# Side-chain changes in a minibinder against a TnsA endonuclease N-terminal domain-containing protein

Target, from Pseudomonadota: MARRKTSFDEPKVARFLKEGRGVGRCADYKPWLTIQDVPSSGREHRVFSRKTGRIHHLLSDIEWRLFLHLEWCDAVLDIREQFPLDRVITARIADTLGVRHPQDVASKTPLVMTTDFVVDVLRNGQLAVEALAVKPAAELDKRRPLEKLQMERLYWTGKGIPWRIVTEREFQA

Starting binder, 70 residues: EEEEEEEEEDDSKKKKRKKLEKMKKLLESMLELEKEYSSGGVSGFVNKSQKEFIKAVKKRLKKVKKLLKQ

Predicted structure:
């Protein structure tokens, strides 16, 4: 397990942007957060995709299961995990909602929020984009997770992009 | 200073009610997902999680509204 430095400050955000994280499609896409960038839970997965031509960084079992379904769906053309949201937009959304924007505890740096999956899909012969948030069902009873999910929802719906929640319940009989 | 204890108790009740009102607004705003819902998400299988989530939000909203009436 690699050394983990998960805190953020403005130089680190600037470095991630310079590295092209969140930019590109398919094989050229680099996620905002890789397995190395988060505290280890023991449930992280690296999975090669023939669809995208790259290794994907999946940070939970729910993300892994959802990814496998997306990988096997013929209509899905691209799968971008850990997609970074524009902090100018999320800061404005936080102000509008009257909620605290996520920030690094030590540096007080506003965090770049991510959406777990942004998916390109061919629907009725047309390219469409959908955003998917992944959460354990138990987290949906908590206020702070709901506040962050509402920020994500407004971010994507403000762009005219459908946003949906996926929990482990999707994969149960 | 000698009146602070009674105001502190009222402030505690006001803080609790204020938290409930914020939760109510959050839950009501999240129900806008029903208006944004379309059948068959990106892969056709993402409908179960979202329907169950909306149902849970409605149930929780009903509970929060009941607490606010007390």
């Amino acid at each position: 397990m690699a050394r983990r430095k998960t805190s953020f400050d403005e130089p680190k955000v600037a470095r991630f942007l310079k590295e092209g994280r969140g930019v590109g499609r398919c094989a050229d896409y680099k996620p905002w957060l890789t397995i190395q960038d988060v505290p280890s839970s023991g449930r992280e997965h690296r999975v090669f995709s023939r669809k995208t031509g790259r290794i994907h960084h999946l940070l939970s079992d729910i993300e892994w299961r959802l990814f496998l379904h997306l990988e096997w769906c013929d209509a899905v053309l691209d799968i971008r995990e850990q997609f970074p949201l524009d902090r100018v937009i999320t800061a404005r959304i936080a102000d509008t909602l009257g909620v605290r924007h996520p920030q690094d505890v030590a540096s007080k740096t506003p965090l770049v929020m991510t959406t777990d999956f942004v998916v390109d899909v061919l629907r009725n012969g047309q390219l469409a984009v959908e955003a998917l948030a992944v959460k354990p069902a138990a987290e949906l009873d908590k206020r702070r997770p709901l506040e962050k999910l509402q920020m994500e929802r407004l971010y994507w719906t403000g762009k005219g992009i459908p946003w949906r929640i996926v929990t482990e319940r999707e994969f149960q009989a | 200073e000698e009146e602070e204890e009674e105001e502190e108790e009222d402030d505690s009740k006001k803080k609790k009610r204020k938290k409930l009102e914020k939760m109510k607004k959050l839950l009501e705003s999240m129900l806008e997902l029903e208006k944004e819902y379309s059948s068959g998400g990106v892969s056709g299988f993402v409908n179960k999680s979202q329907k169950e989530f909306i149902k849970a939000v409605k149930k929780r909203l009903k509970k929060v509204k009941k607490l606010l009436k007390q």

The site combined a helical stretch of the target (L140 to T157), a strand (W163 to V166), the nearby R169 and E170, and a patch around L66, H69 and V121. The binder met it with two helices and their connecting loop. All structures and binding outcomes here were computed, not measured.

## Round 1: M30->I + R60->Y

Binder M30, in helix 1, packed against target L149 and Q150. R60, in helix 2, touched target D141 and hydrogen-bonded to the backbone of L140 and D141. The variant was a poorer predicted binder. It had no reliable pose, so neither change could be singled out.

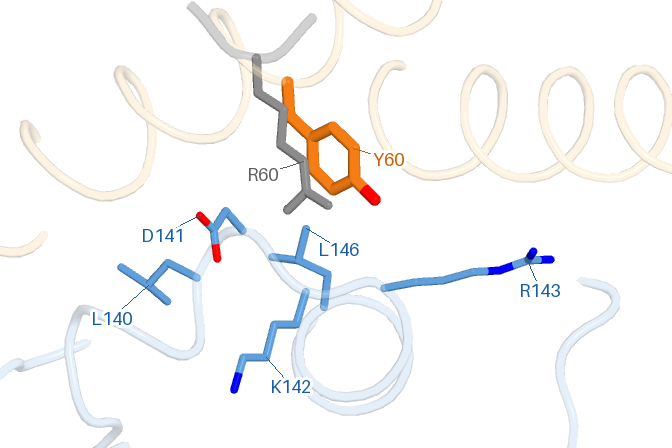
R60->Y near target L140, D141 and R143, with the old side chain gray, the new one orange and target residues blue. Each close-up shows one of several predicted models, with close polar atoms joined by dashes; the discussion ignores those that don't recur across predictions.

## Round 2: K19->D + F45->E

Binder K19, in helix 1, grazed target R143, while F45, in the loop, lay against target L66, H69, E170 and F171. The pair gave a poorer predicted binder, with no dependable placement. A carboxylate may suit the largely hydrophobic surroundings of F45 badly, but that change was not isolated.

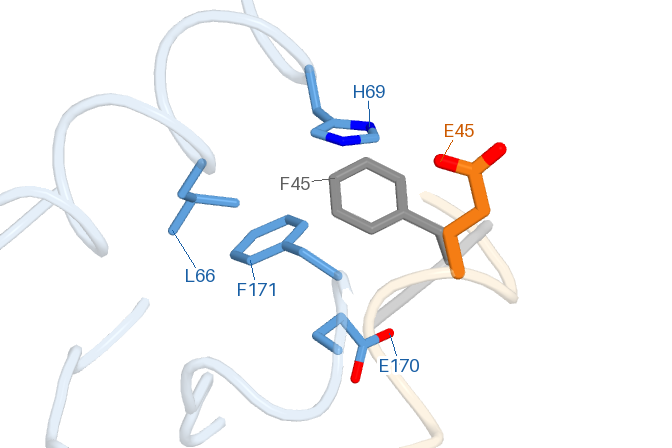
F45->E near target L66, H69, E170 and F171.

## Round 3: M23->F + V46->S

Binder M23, in helix 1, rested on target R143. V46, in the loop, packed against target R164 and V166 and made a backbone hydrogen bond to E170. The result was a better predicted binder and became the running best. F23 stayed on R143, and S46 kept only the backbone bond. An aromatic face can stack against arginine, although either change could have produced the gain.

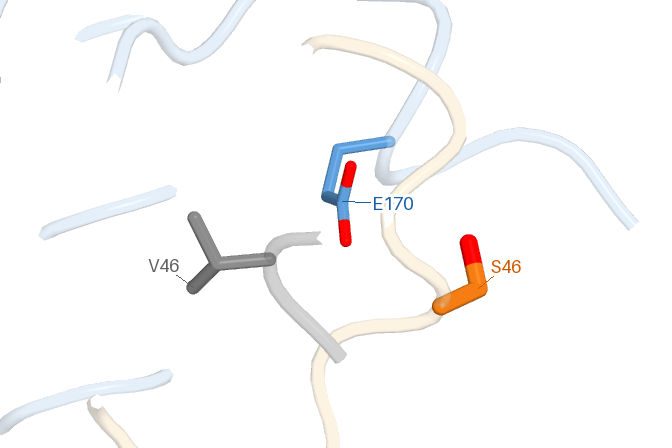
V46->S near target E170, with the old binder laid onto the new pose.

## Round 4: K19->S

Binder K19 now hydrogen-bonded through its backbone to target R143. Serine made a better predicted binder and was carried forward. S19 kept that bond and added one from its hydroxyl. The extra bond, and the removal of a positive charge beside arginine, probably helped.

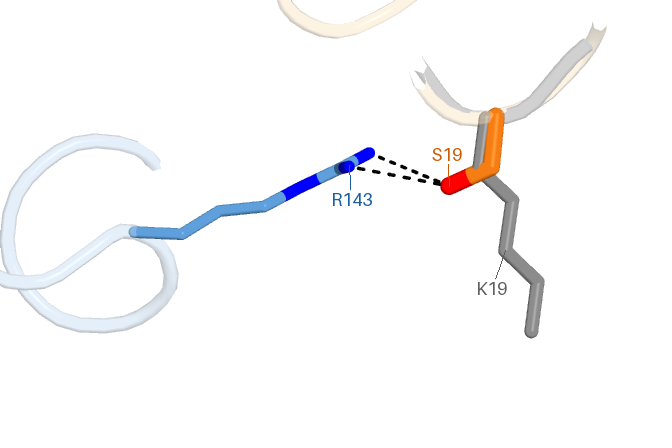
K19->S near target R143.

## Round 5: E3->K + F23->Q

Binder E3, in helix 1, formed a salt bridge with target R144, and F23 lay on R143. This was a much poorer predicted binder. K3 made no lasting contact, and although Q23 still touched R143, binder S19 lost its backbone bond to that residue. The charge reversal, the missing ring or both could have been responsible.

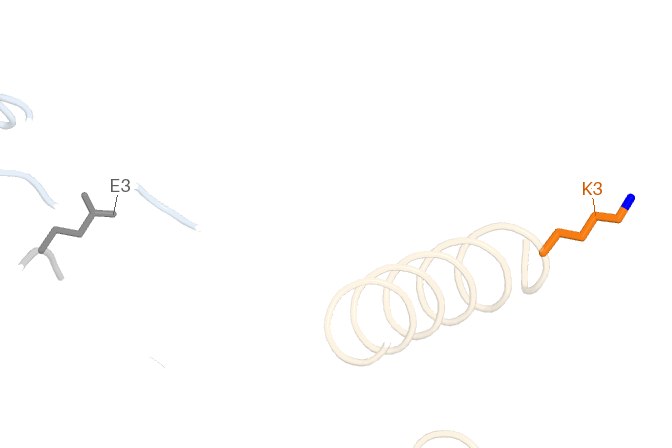
E3->K, with the old binder laid onto the new pose and no target residue close enough to draw.

## Round 6: S39->W + S49->W

Binder S39, in the loop, had no persistent contact. S49, in helix 2, touched target V166 and hydrogen-bonded to T167 and E170. The two tryptophans yielded a poorer predicted binder. W39 reached target P162 and R164, but W49 gave up the bonds to T167, and binder S46 lost its backbone bond to E170. A bulky ring at 49 may have disturbed this polar network.

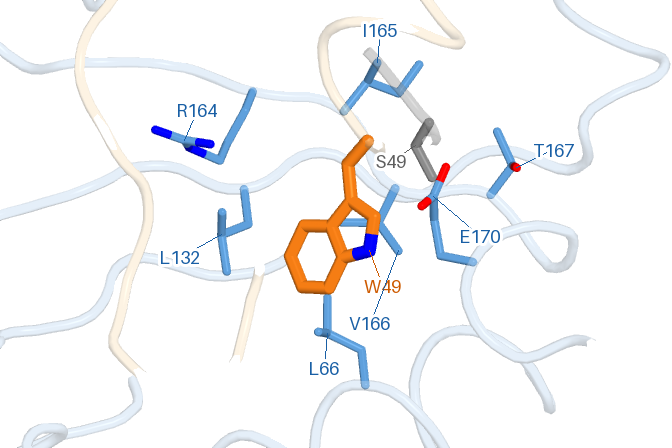
S49->W near target V166, T167 and E170.

## Round 7: L26->A + E52->Q

Binder L26, in helix 1, packed against target E147 and Q150, while E52, in helix 2, formed a salt bridge with target R169. A much poorer predicted binder resulted, and its pose was uncertain. The changes removed both hydrophobic bulk and a charge, and their effects could not be separated.

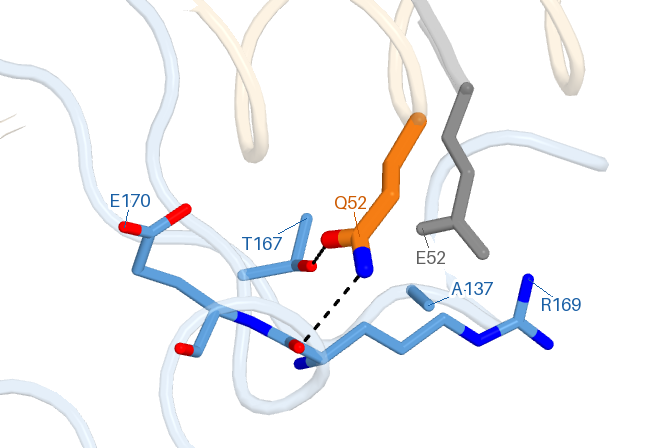
E52->Q near target T167, R169 and E170.

## Round 8: S43->L + E52->A

Binder S43, in the loop, only brushed target C73, and E52 was paired with target R169. The variant was a better predicted binder and replaced the running best. L43 packed against target V121 and made a backbone bond to H69, while binder F45 gained contact with target L132 and R164. A52 touched R169 without a salt bridge. Better hydrophobic packing by the loop may explain the gain. The bridge was dispensable here, which points tentatively to L26->A in round 7.

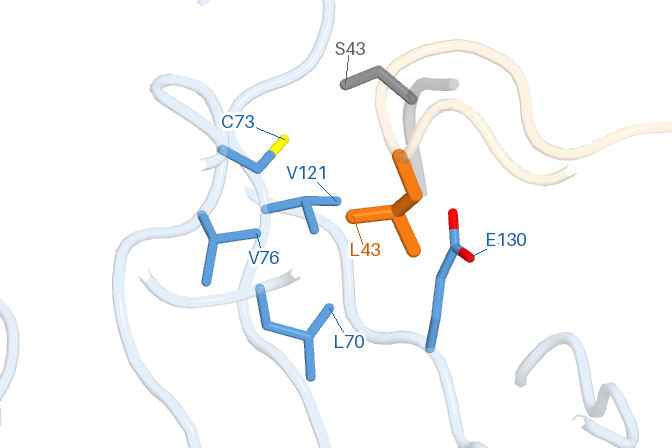
S43->L near target L70, C73 and V121.

## Round 9: S46->G + S49->N

Binder S46 hydrogen-bonded to target E170 through both backbone and side chain. S49 packed against target V166 and T167 and bonded to T167 and E170. Together the changes made a much poorer predicted binder. G46 retained only the backbone bond, and N49 still bonded to T167 and E170 but lost V166 and the T167 backbone. Contacts also rearranged along the loop, which glycine may have loosened.

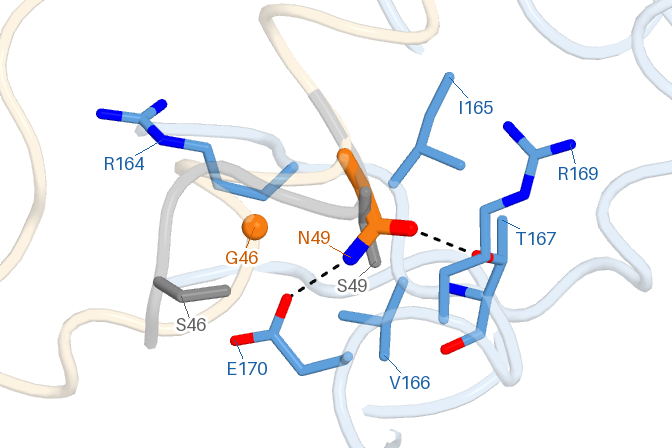
S49->N and S46->G near target V166, T167 and E170.

## Round 10: F23->D

The ring of binder F23 lay against target R143. With aspartate, the design was a much poorer predicted binder. D23 formed a salt bridge with R143 but sat close to target E147, and binder S19 lost its backbone bond to R143. Charge repulsion and the loss of the ring probably outweighed the new bridge.

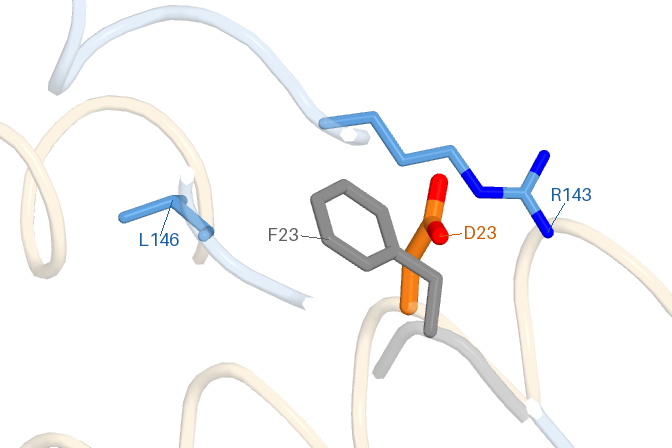
F23->D near target R143 and L146.

## Round 11: F23->Y

Binder F23, resting on target R143, was next replaced with tyrosine. Predicted binding was about the same, and the running best stayed. Y23 also packed against R143, suggesting that the ring mattered and the hydroxyl added little.

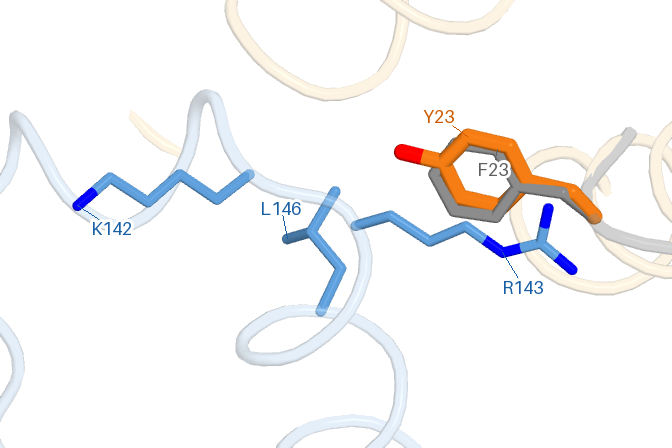
F23->Y near target K142, R143 and L146.

## Round 12: F53->N

Binder F53, in helix 2, packed against target L140 and I165. Asparagine produced a better predicted binder, the new running best. N53 kept both contacts and added a hydrogen bond to the I165 backbone. In helix 1, binder F23 gained target L146 and E147, and L26 reached target L97. The amide probably satisfied an exposed strand edge, and its smaller size may have let helix 1 settle closer.

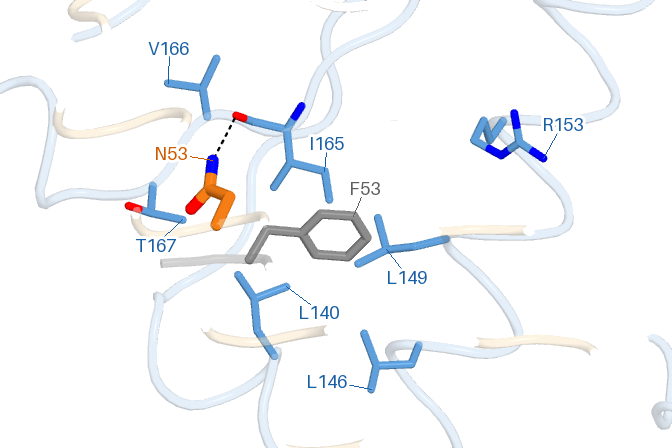
F53->N near target L140, L146 and I165.

## Round 13: E1->D

Binder E1, at the N-terminus, made no sustained contact with the target. The variant was a comparable predicted binder and was not kept. D1 was equally detached, as might be expected of a conservative change outside the interface.

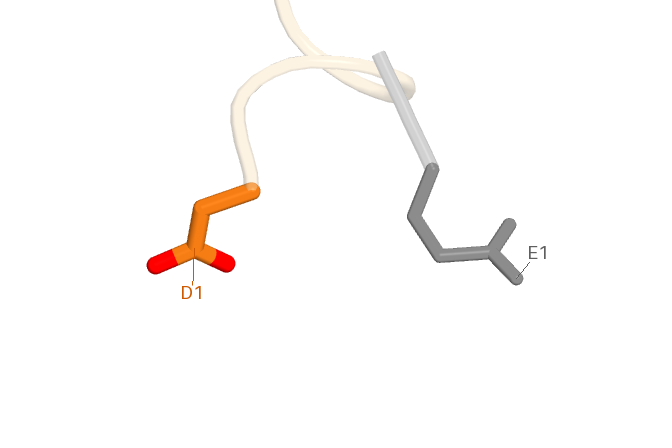
E1->D, with the old binder laid onto the new pose and no target residue close enough to draw.

## Round 14: S29->G

Binder S29, in helix 1, hydrogen-bonded to target Q150 through its side chain and to R153 through its backbone. Glycine left predicted binding essentially unchanged, and serine was retained. G29 kept only the bond to R153, so the one to Q150 apparently contributed little.

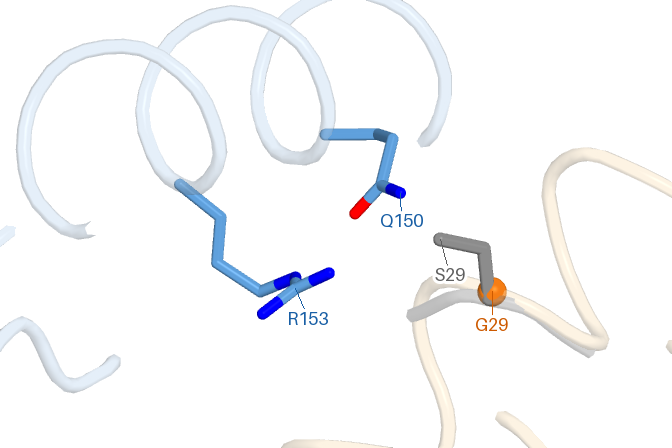
S29->G near target Q150 and R153.

## Round 15: S46->D

By now binder S46 held target E170 through its backbone alone. The aspartate variant was a similar predicted binder and was not adopted. D46 preserved that bond, which needs no particular side chain, and the nearby like charge seemed to be tolerated.

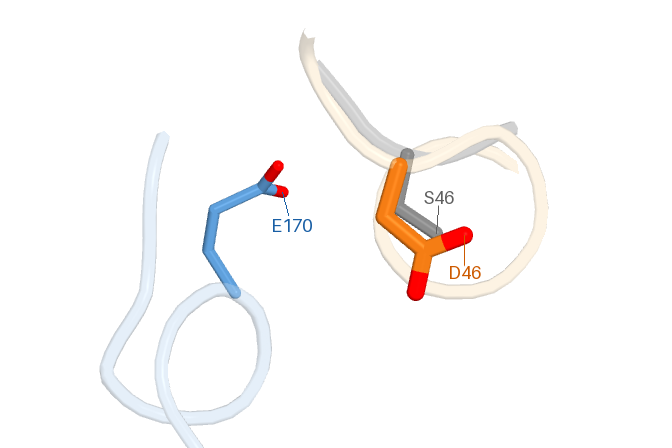
S46->D near target E170.

## Round 16: S46->G

Binder S46, with its backbone bond to target E170, was changed to glycine alone. This was a much poorer predicted binder. The bond survived, but the pose shifted, and helix 1 lost contacts with target L146 and E147. Since valine, serine and aspartate had all been accommodated, glycine's flexibility was the likely cause. It could also account for round 9.

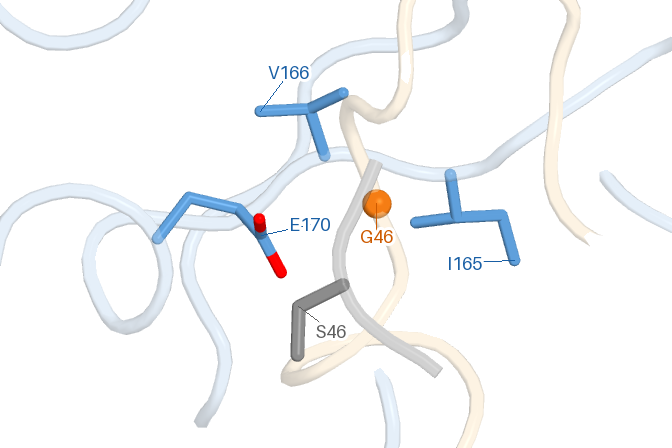
S46->G near target I165, V166 and E170, with the old binder laid onto the new pose.

## The final design

The best design overall came from round 12 and carried K19->S + M23->F + S43->L + V46->S + E52->A + F53->N. It was a much better predicted binder than the start, with a confidently modelled interface.

Final binder: EEEEEEEEEDDSKKKKRKSLEKFKKLLESMLELEKEYSSGGVLGFSNKSQKANIKAVKKRLKKVKKLLKQ

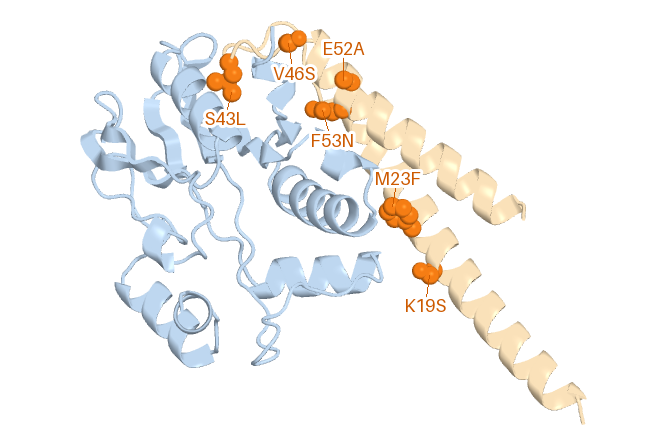
The final complex, with the target pale blue, the binder pale orange and side chains that differ from the start as orange spheres.

## What the predictions favored

On binder helix 1, the predictions favored serine at 19 and an aromatic ring at 23, both against target R143. Hydrophobic L26, M30 and L33 covered the target surface around L146, Q150 and R153, though none was tested alone.

In the binder loop, the favored design placed hydrophobic V42, L43 and F45 against target L66, L70, V121 and L132. Position 46 took serine or aspartate equally well, with its backbone bonded to target E170. On helix 2, small polar side chains suited the site: binder S49 at target E170 and N53 at the I165 backbone.

The clearest changes to avoid were aspartate at binder position 23 and glycine at 46. Shrinking L26, making 3 positive or 45 acidic, enlarging S49, and replacing M30 or R60 were disfavored only in combination with other changes. Neither the salt bridge from binder E52 nor the hydroxyl of S29 appeared necessary for predicted binding.